# An antibody Fv against a bacterial RHS repeat protein

The surface covered by this binder is built mostly of β-strands, with a few loop residues. Small alanine, glycine and threonine side chains lie among larger hydrophobic, polar and charged ones. It belongs to an RHS repeat domain-containing protein from Gammaproteobacteria, of which the sequence may be a single domain.

Target: NSGNTIHYVLDNAGNRLKEDTLDAGGTLRRTLARTFNTLGQLTALKDAGNHATGFAYDANGNPQTVTDALQRVTSQQYDPLNRLTEQRGVQGERSYPYDALRNRTQLNDNPASG

Starting Fv: VH: QVQLQESGPGLVAPSQSLSITCTVSGFSLTDYEVNWVRQPPGKGLEWLGMIDSGGLTAYNSALKSRLSISKDNSKSQVFLKMNSLHTDDTARYYCARQTVDYMDYWGQGTTLTVSS VL: DIVLTQSPASLSASVGETVTITCRASGNVFGKLAWYQQKQGKSPQLLVYSASVLADGVPSRFSGSGSGTQYSLKINSLQPEDFGSYYCQHLFGNPYTFGGGTKLEIK

Predicted complex (target, then binder):
Amino acid sequence: NSGNTIHYVLDNAGNRLKEDTLDAGGTLRRTLARTFNTLGQLTALKDAGNHATGFAYDANGNPQTVTDALQRVTSQQYDPLNRLTEQRGVQGERSYPYDALRNRTQLNDNPASG
Amino acid sequence: QVQLQESGPGLVAPSQSLSITCTVSGFSLTDYEVNWVRQPPGKGLEWLGMIDSGGLTAYNSALKSRLSISKDNSKSQVFLKMNSLHTDDTARYYCARQTVDYMDYWGQGTTLTVSS
Amino acid sequence: DIVLTQSPASLSASVGETVTITCRASGNVFGKLAWYQQKQGKSPQLLVYSASVLADGVPSRFSGSGSGTQYSLKINSLQPEDFGSYYCQHLFGNPYTFGGGTKLEIK
């Protein structure tokens, strides 16, 4: 209907290594490339113009950091139940307290201390 | 079979402009990215910039104001232009095809000498 | 910009020896690191991509490893054709950069 097409490059496990969206005239409208580690976790994205985002994980497989193309890092920390407890970045930190029923009780926003 | 071949002027005077053409075969410029890399005599490799399959570009930060990369998909050609040449721009200039994570095919390179 | 520091800058070794070249990045490159071999007068040729994956046709005596900011290329049982220069390169974000190179010479 729209005339757009999507072209994929896959690895042997079926992960989408490259995804290009072209319009009916063949003009590239969107491009995305993905990198996976040996555990199958996404470790990097690249979009048009060589803009990249990196991802790291803790030993339990929780997302631990997100790194942008300027090397600015947002980090996440988790409790032993793998619940997000803190997020830190250039803009500041946020914390996520939990009660015994695993519900988030409030959002604490603490601007970056510099 | 995949091939890239650079062609350029060889010798250019300082303050003039460089135009180098990379002619490719065995693949489509709509499917792959192309990078430009140079190597001054006796020195290491320096990335200059790239053009992606959709025609968007990225450049070496120090050279960005002097560089322009473009392409003609129908002619299978990628163009490198560099303004305001200096003798330090003397180098061998390569184009290289990139897939997601690497530059797998390189041209043989063309030498540019900047001299009065 | 991410700076890649290769060590050593030059290395002498004999046929049959095992050598290791290191590449340290000034910021995380998330395994988006390639190794190239360049023989004198020739274009670079891809050896390893994604830190540890051998390119097609590359002998198994080559291996790459590393993550984050620390990477290495190991060459087991050197052959006469392995002498030349080696470069690491990251492909995480703009700009891409190369390491300064390692010249591997026959002893």

All binding outcomes here are computed from predicted structures, and nothing is measured. Numbering is sequential along each chain. Each variant is made from and compared with the template, the best design up to that point. The first template is the starting Fv, which cannot be placed reliably on the target.

## Heavy-chain M to N at position 50

The predicted binding outcome for this CDR-H2 replacement is a gain over the starting Fv. The complex now takes a definite arrangement, with heavy-chain N50 hydrogen-bonded to target N50. An amide can both donate and accept hydrogen bonds, so it probably suits this polar neighbour better than methionine. The variant becomes the template.

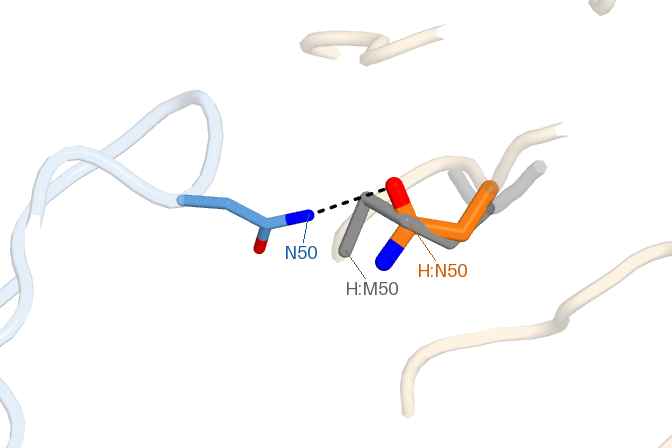
Heavy-chain M to N at position 50 beside target N50, with the old side chain gray, the new one orange and target residues blue. Here and below, any dashes link polar atoms that lie close in one sampled model; some don't hold up in repeat predictions, and the text doesn't count them.

## Light-chain N to Q at position 28

Consider next this CDR-L1 replacement, which leaves predicted binding about the same. Either residue hydrogen-bonds to target Q71 through its backbone, which may explain why side-chain length matters little. Target K46 trades a bond to the heavy-chain V100 backbone for a salt bridge with heavy-chain E33. The template is unchanged.

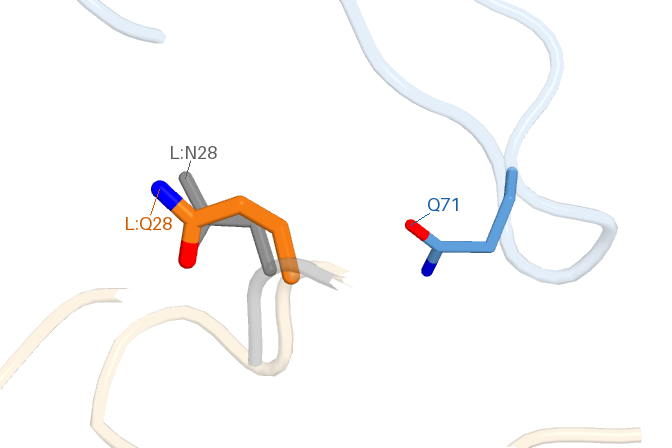
Light-chain N to Q at position 28, with target Q71.

## Heavy-chain D to Q at position 52

As a result of this CDR-H2 replacement, much predicted affinity is lost. The aspartate only grazes target A48 and G49, yet with glutamine no reliable complex forms. Such faint contacts do not explain the loss, though the short acid may support the loop's shape. Aspartate stays.

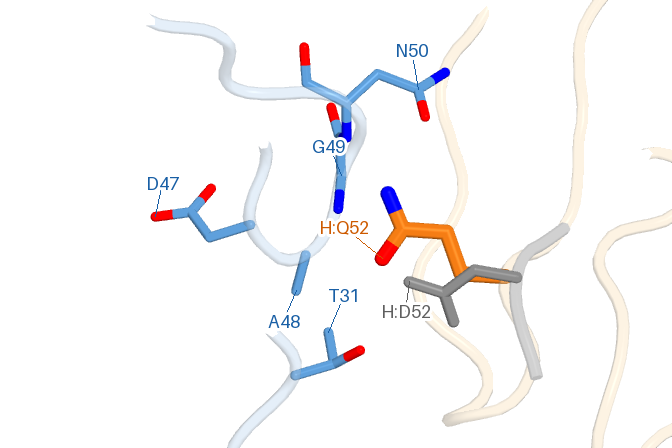
Heavy-chain D to Q at position 52, laid onto the template's pose, with target A48, G49 and N50.

## Light-chain F to V at position 92

For predicted binding, this CDR-L3 replacement is strongly detrimental. The phenylalanine lies against target A52, T53 and G54, whereas the valine variant has no dependable placement. Small residues leave a strand surface open to a flat ring, and valine is probably too short to cover it. Phenylalanine stays.

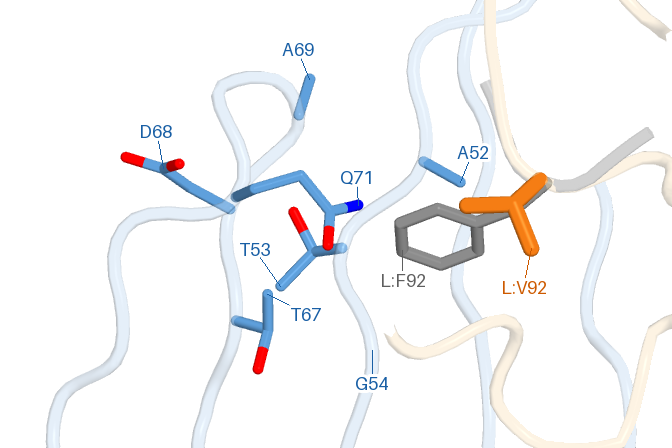
Light-chain F to V at position 92, with target A52, T53 and G54.

## Heavy-chain L to V at position 56 and D to S at position 101

The Fv with both replacements is a stronger predicted binder than the template. In CDR-H2, leucine rests against target A48 and G49, while valine keeps only A48 and heavy-chain A58 takes over G49. Neither residue at position 101, in CDR-H3, makes a lasting contact.

Target K46 gains a salt bridge with heavy-chain E33 and loses hydrogen bonds to the heavy-chain V100 backbone and light-chain Y96. The contacts single out neither replacement, and both are carried forward.

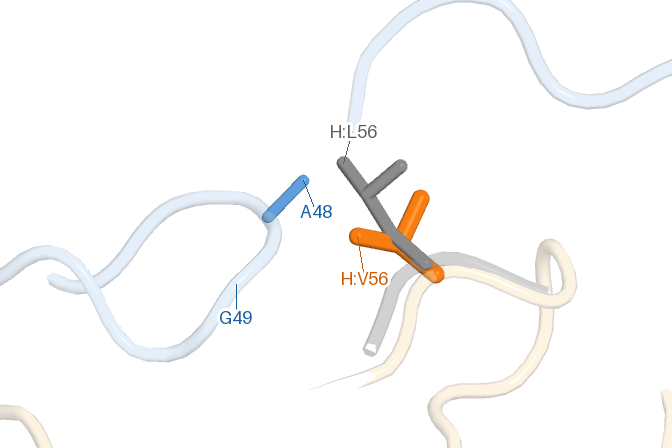
Heavy-chain L to V at position 56, with target A48 and G49.

## Heavy-chain Y to W at position 102 and light-chain K to A at position 32

The modelled effect of this pair on binding is favorable. In CDR-H3, tryptophan brushes target L17, where tyrosine has no stable contact. In CDR-L1, alanine gives up the lysine's hydrogen bond to target T35 and only skims it.

Heavy-chain V100 now settles against target V9 and L17, and the light-chain F30 backbone bonds to target T43. Heavy-chain A58 loosens from target G49, and light-chain N28 loses its bond to target Q71. The benefit may come from this reseating, and both replacements enter the template.

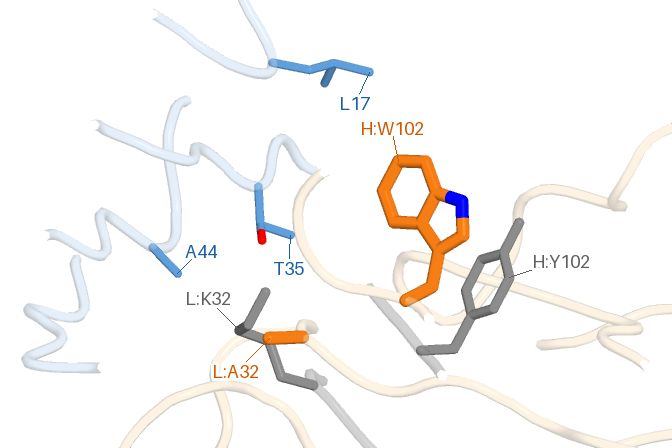
Light-chain K to A at position 32 and heavy-chain Y to W at position 102, with target L17, T35 and A44.

## Heavy-chain A to D at position 58 and light-chain F to L at position 92

Against the template, the computed binding outcome for this pair is a loss. Leucine retains only target A52 of the ring's contacts with A44, A52, T53 and G54. In CDR-H2, aspartate bonds to target N50, which alanine hardly reaches, but heavy-chain N50 loses its own bond there and the heavy-chain E33 salt bridge breaks. Reduced coverage and competition for the target amide could both contribute. Neither replacement is kept.

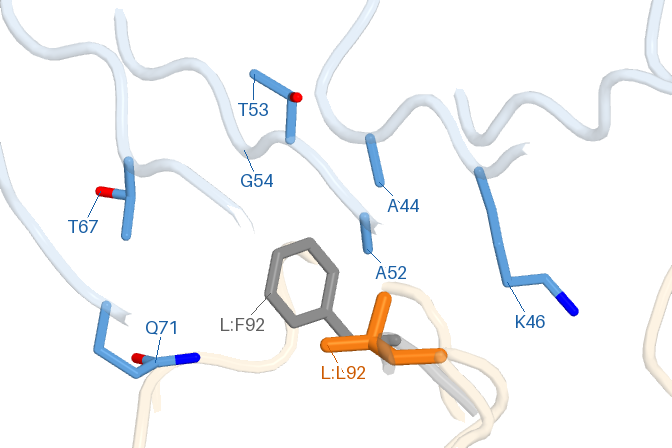
Light-chain F to L at position 92, with target A44, A52, T53 and G54.

## Light-chain N to S at position 94

This CDR-L3 replacement, in turn, is expected to hurt binding. Serine preserves the backbone-to-backbone hydrogen bond with target N50 and also leans against that residue, so the local contacts do not explain the result. Farther away, target K46 exchanges its salt bridge for several hydrogen bonds, and heavy-chain V100 leaves target V9. Asparagine stays.

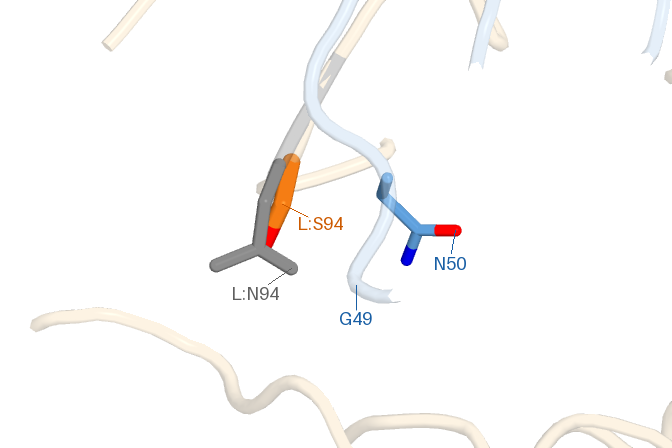
Light-chain N to S at position 94, with target G49 and N50.

## Heavy-chain V to I at position 100

With this CDR-H3 replacement, predicted affinity is essentially neither gained nor lost. Isoleucine keeps target L17 and exchanges V9 for K18 and A33, while the heavy-chain D31 backbone bonds to target K18. This largely hydrophobic patch seems to accept either branched side chain. The template keeps valine.

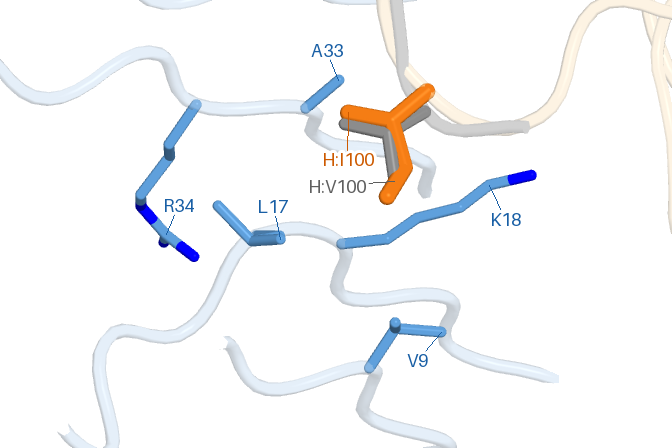
Heavy-chain V to I at position 100, with target V9, L17, K18 and A33.

## Heavy-chain N to L at position 50 and V to T at position 100

For modelled binding, this pair is severely detrimental. Threonine retains the valine's contacts with target V9 and L17 and adds K18. Leucine cannot make the asparagine's hydrogen bond to target N50. Light-chain N94 also loses its backbone bond there, and heavy-chain V56 leaves target A48.

Position 50 is the likelier cause, since nonpolar methionine also fares poorly, but threonine is not tested alone. Both replacements are dropped.

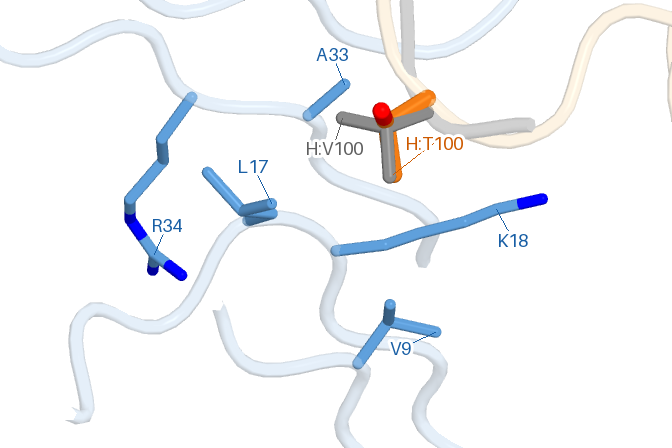
Heavy-chain V to T at position 100, with target V9, L17 and K18.

## Light-chain F to S at position 92 and Y to F at position 96

The Fv carrying these CDR-L3 replacements is a far weaker predicted binder than the template. Serine gives up the ring's broad footprint and just reaches target A52. Phenylalanine at position 96 lies against target K46 and N50, but lacks the tyrosine hydroxyl and loses the hydrogen bond to N50. Either loss could matter, and neither replacement is retained.

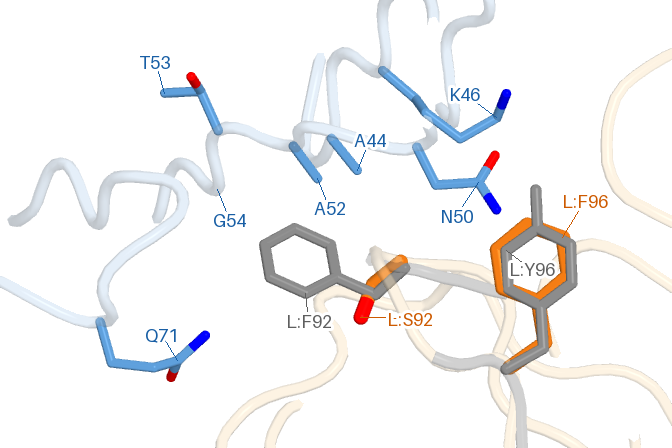
Light-chain F to S at position 92 and Y to F at position 96, with target K46, N50, A52 and G54.

## Light-chain F to E at position 92

The computed effect of this replacement on binding is highly unfavorable. The ring's contacts with target A44, A52, T53 and G54 give way to a complex that cannot be modelled with confidence. Burying a carboxylate on this uncharged patch should be costly, but neutral replacements also fare poorly, so the missing ring is the likely common cause. Phenylalanine stays.

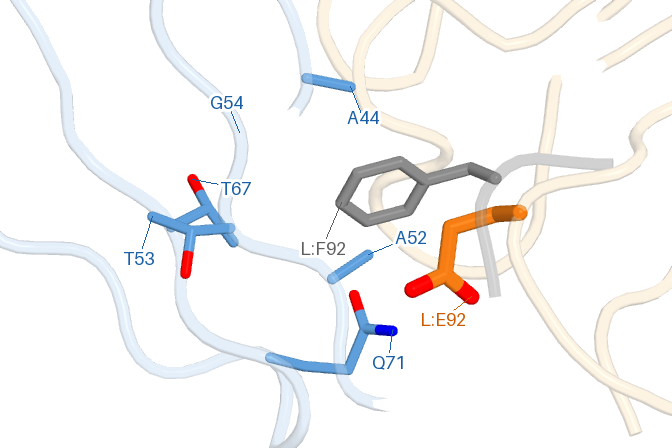
Light-chain F to E at position 92, with target A44, A52, T53 and G54.

## Heavy-chain A to S at position 58 and light-chain N to S at position 94

Relative to the template, the predicted binding outcome for this pair is a loss. Serine at position 58 turns the alanine's marginal contact with target N50 into a hydrogen bond, while position 94 loses its backbone bond to that residue. Heavy-chain V56 leaves target A48, and the heavy-chain E33 salt bridge breaks. The light-chain replacement is already unfavorable alone, and the new bond does not rescue it. Neither is kept.

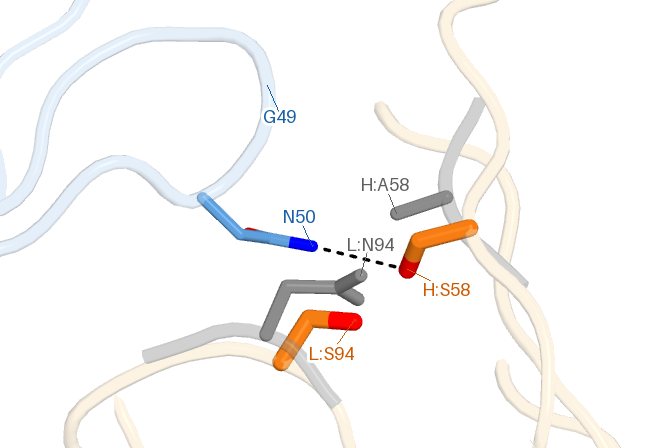
Light-chain N to S at position 94 and heavy-chain A to S at position 58, with target G49 and N50.

## Light-chain L to Q at position 91

Now take this CDR-L3 replacement, which is predicted to help binding. Leucine scarcely meets target K46, whereas glutamine hydrogen-bonds to it. Heavy-chain S101 and light-chain Y96 also bond to this lysine, which loses its salt bridge with heavy-chain E33, and light-chain N94 gains a hydrogen bond to target N50. An amide oxygen probably suits the lysine's charged tip better than a hydrocarbon does. This variant becomes the template.

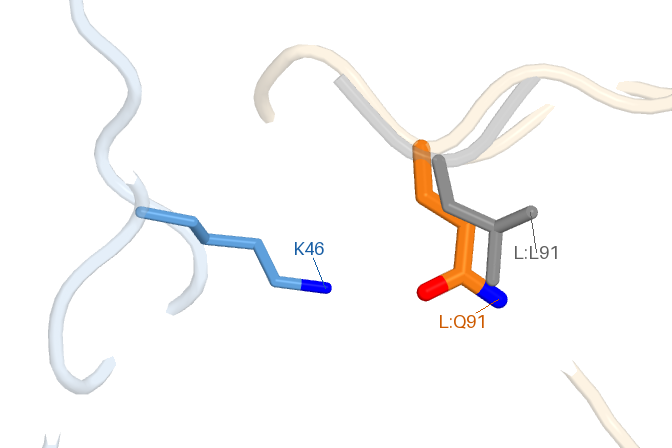
Light-chain L to Q at position 91, with target K46.

## Heavy-chain D to I at position 31 and G to I at position 54

As a result of this pair, expected affinity falls sharply. In CDR-H1, isoleucine grazes target K18, L22 and L28, where aspartate has no persistent contact. In CDR-H2, isoleucine presses against target L28 and A48, where glycine only brushes L28.

Although the heavy-chain E33 salt bridge to target K46 returns, heavy-chain S101 and light-chain Q91 lose their bonds to that lysine, and heavy-chain V100 leaves target V9. The added bulk may shift the Fv. Both replacements are dropped.

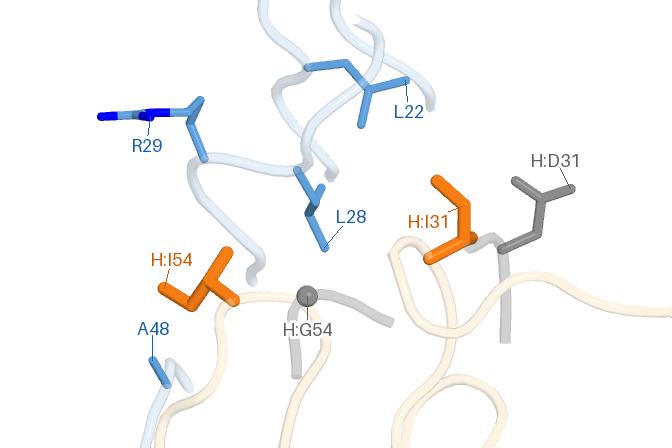
Heavy-chain G to I at position 54 and D to I at position 31, with target L22, L28 and A48.

## Light-chain F to T at position 30 and F to V at position 92

For predicted binding, these replacements together are very damaging. In the template, the CDR-L1 ring at position 30 covers target T43, G54, F55 and T67, next to the ring at position 92. Without them, no trustworthy complex emerges. Valine at position 92 has this effect alone in an earlier template, so the share of position 30 is unknown. Both rings stay.

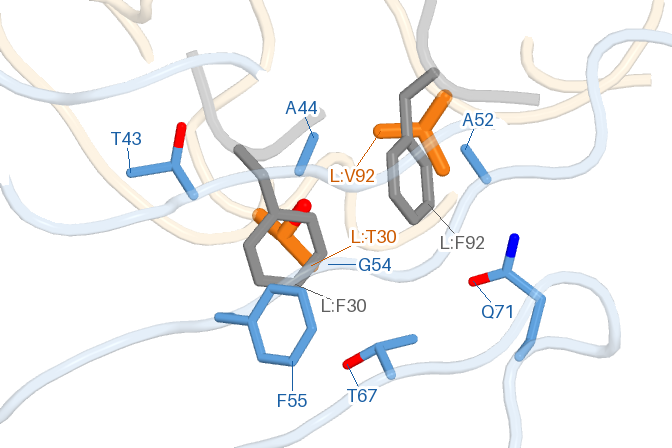
Light-chain F to T at position 30 and F to V at position 92, with target T43, A52, G54, F55 and T67.

## Light-chain S to N at position 52

The Fv with this CDR-L2 replacement is comparable to the template in predicted binding. Both serine and asparagine only skim target T38, a loop residue, so the position is probably peripheral. Serine stays.

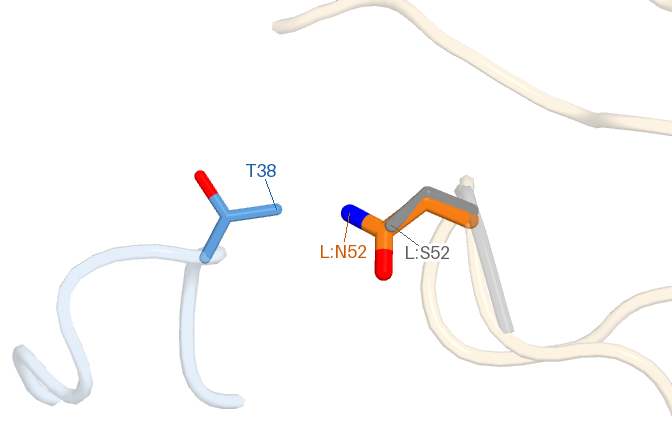
Light-chain S to N at position 52, with target T38.

## The resulting design

The best design is the variant that introduces light-chain Q91. It also carries light-chain A32 and heavy-chain N50, V56, S101 and W102. Its interface is modelled with confidence, and its predicted binding is far better than that of the starting Fv.

Final Fv: VH: QVQLQESGPGLVAPSQSLSITCTVSGFSLTDYEVNWVRQPPGKGLEWLGNIDSGGVTAYNSALKSRLSISKDNSKSQVFLKMNSLHTDDTARYYCARQTVSWMDYWGQGTTLTVSS VL: DIVLTQSPASLSASVGETVTITCRASGNVFGALAWYQQKQGKSPQLLVYSASVLADGVPSRFSGSGSGTQYSLKINSLQPEDFGSYYCQHQFGNPYTFGGGTKLEIK

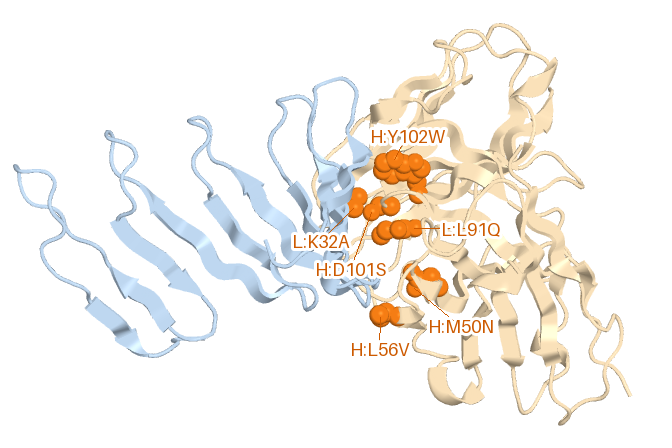
The whole final complex, with the target pale blue, the binder pale orange and side chains that differ from the start as orange spheres.

## What the target asks of a binder

The predictions favor aromatic cover for the patch around target G54. Light-chain F92 spans target A44, A52, T53, G54 and D68, and every variant lacking this ring fares worse. Light-chain F30 covers the adjoining surface, though it is never tested alone.

They also favor neutral polar partners for target K46 and N50. Heavy-chain S101 and light-chain Q91 bond to the lysine, heavy-chain N50 and light-chain N94 bond to the asparagine, and light-chain Y96 serves both. In this arrangement, heavy-chain E33 pairs with target K18. Target V9 and L17 suit a branched hydrophobic residue at heavy-chain position 100, with isoleucine doing about as well as valine.

The predictions argue against smaller or charged residues at light-chain position 92, serine at light-chain position 94, nonpolar residues at heavy-chain position 50, glutamine at heavy-chain position 52, and isoleucines at heavy-chain positions 31 and 54 together. A new contact is no guarantee of a predicted gain, particularly when established ones are lost along with it.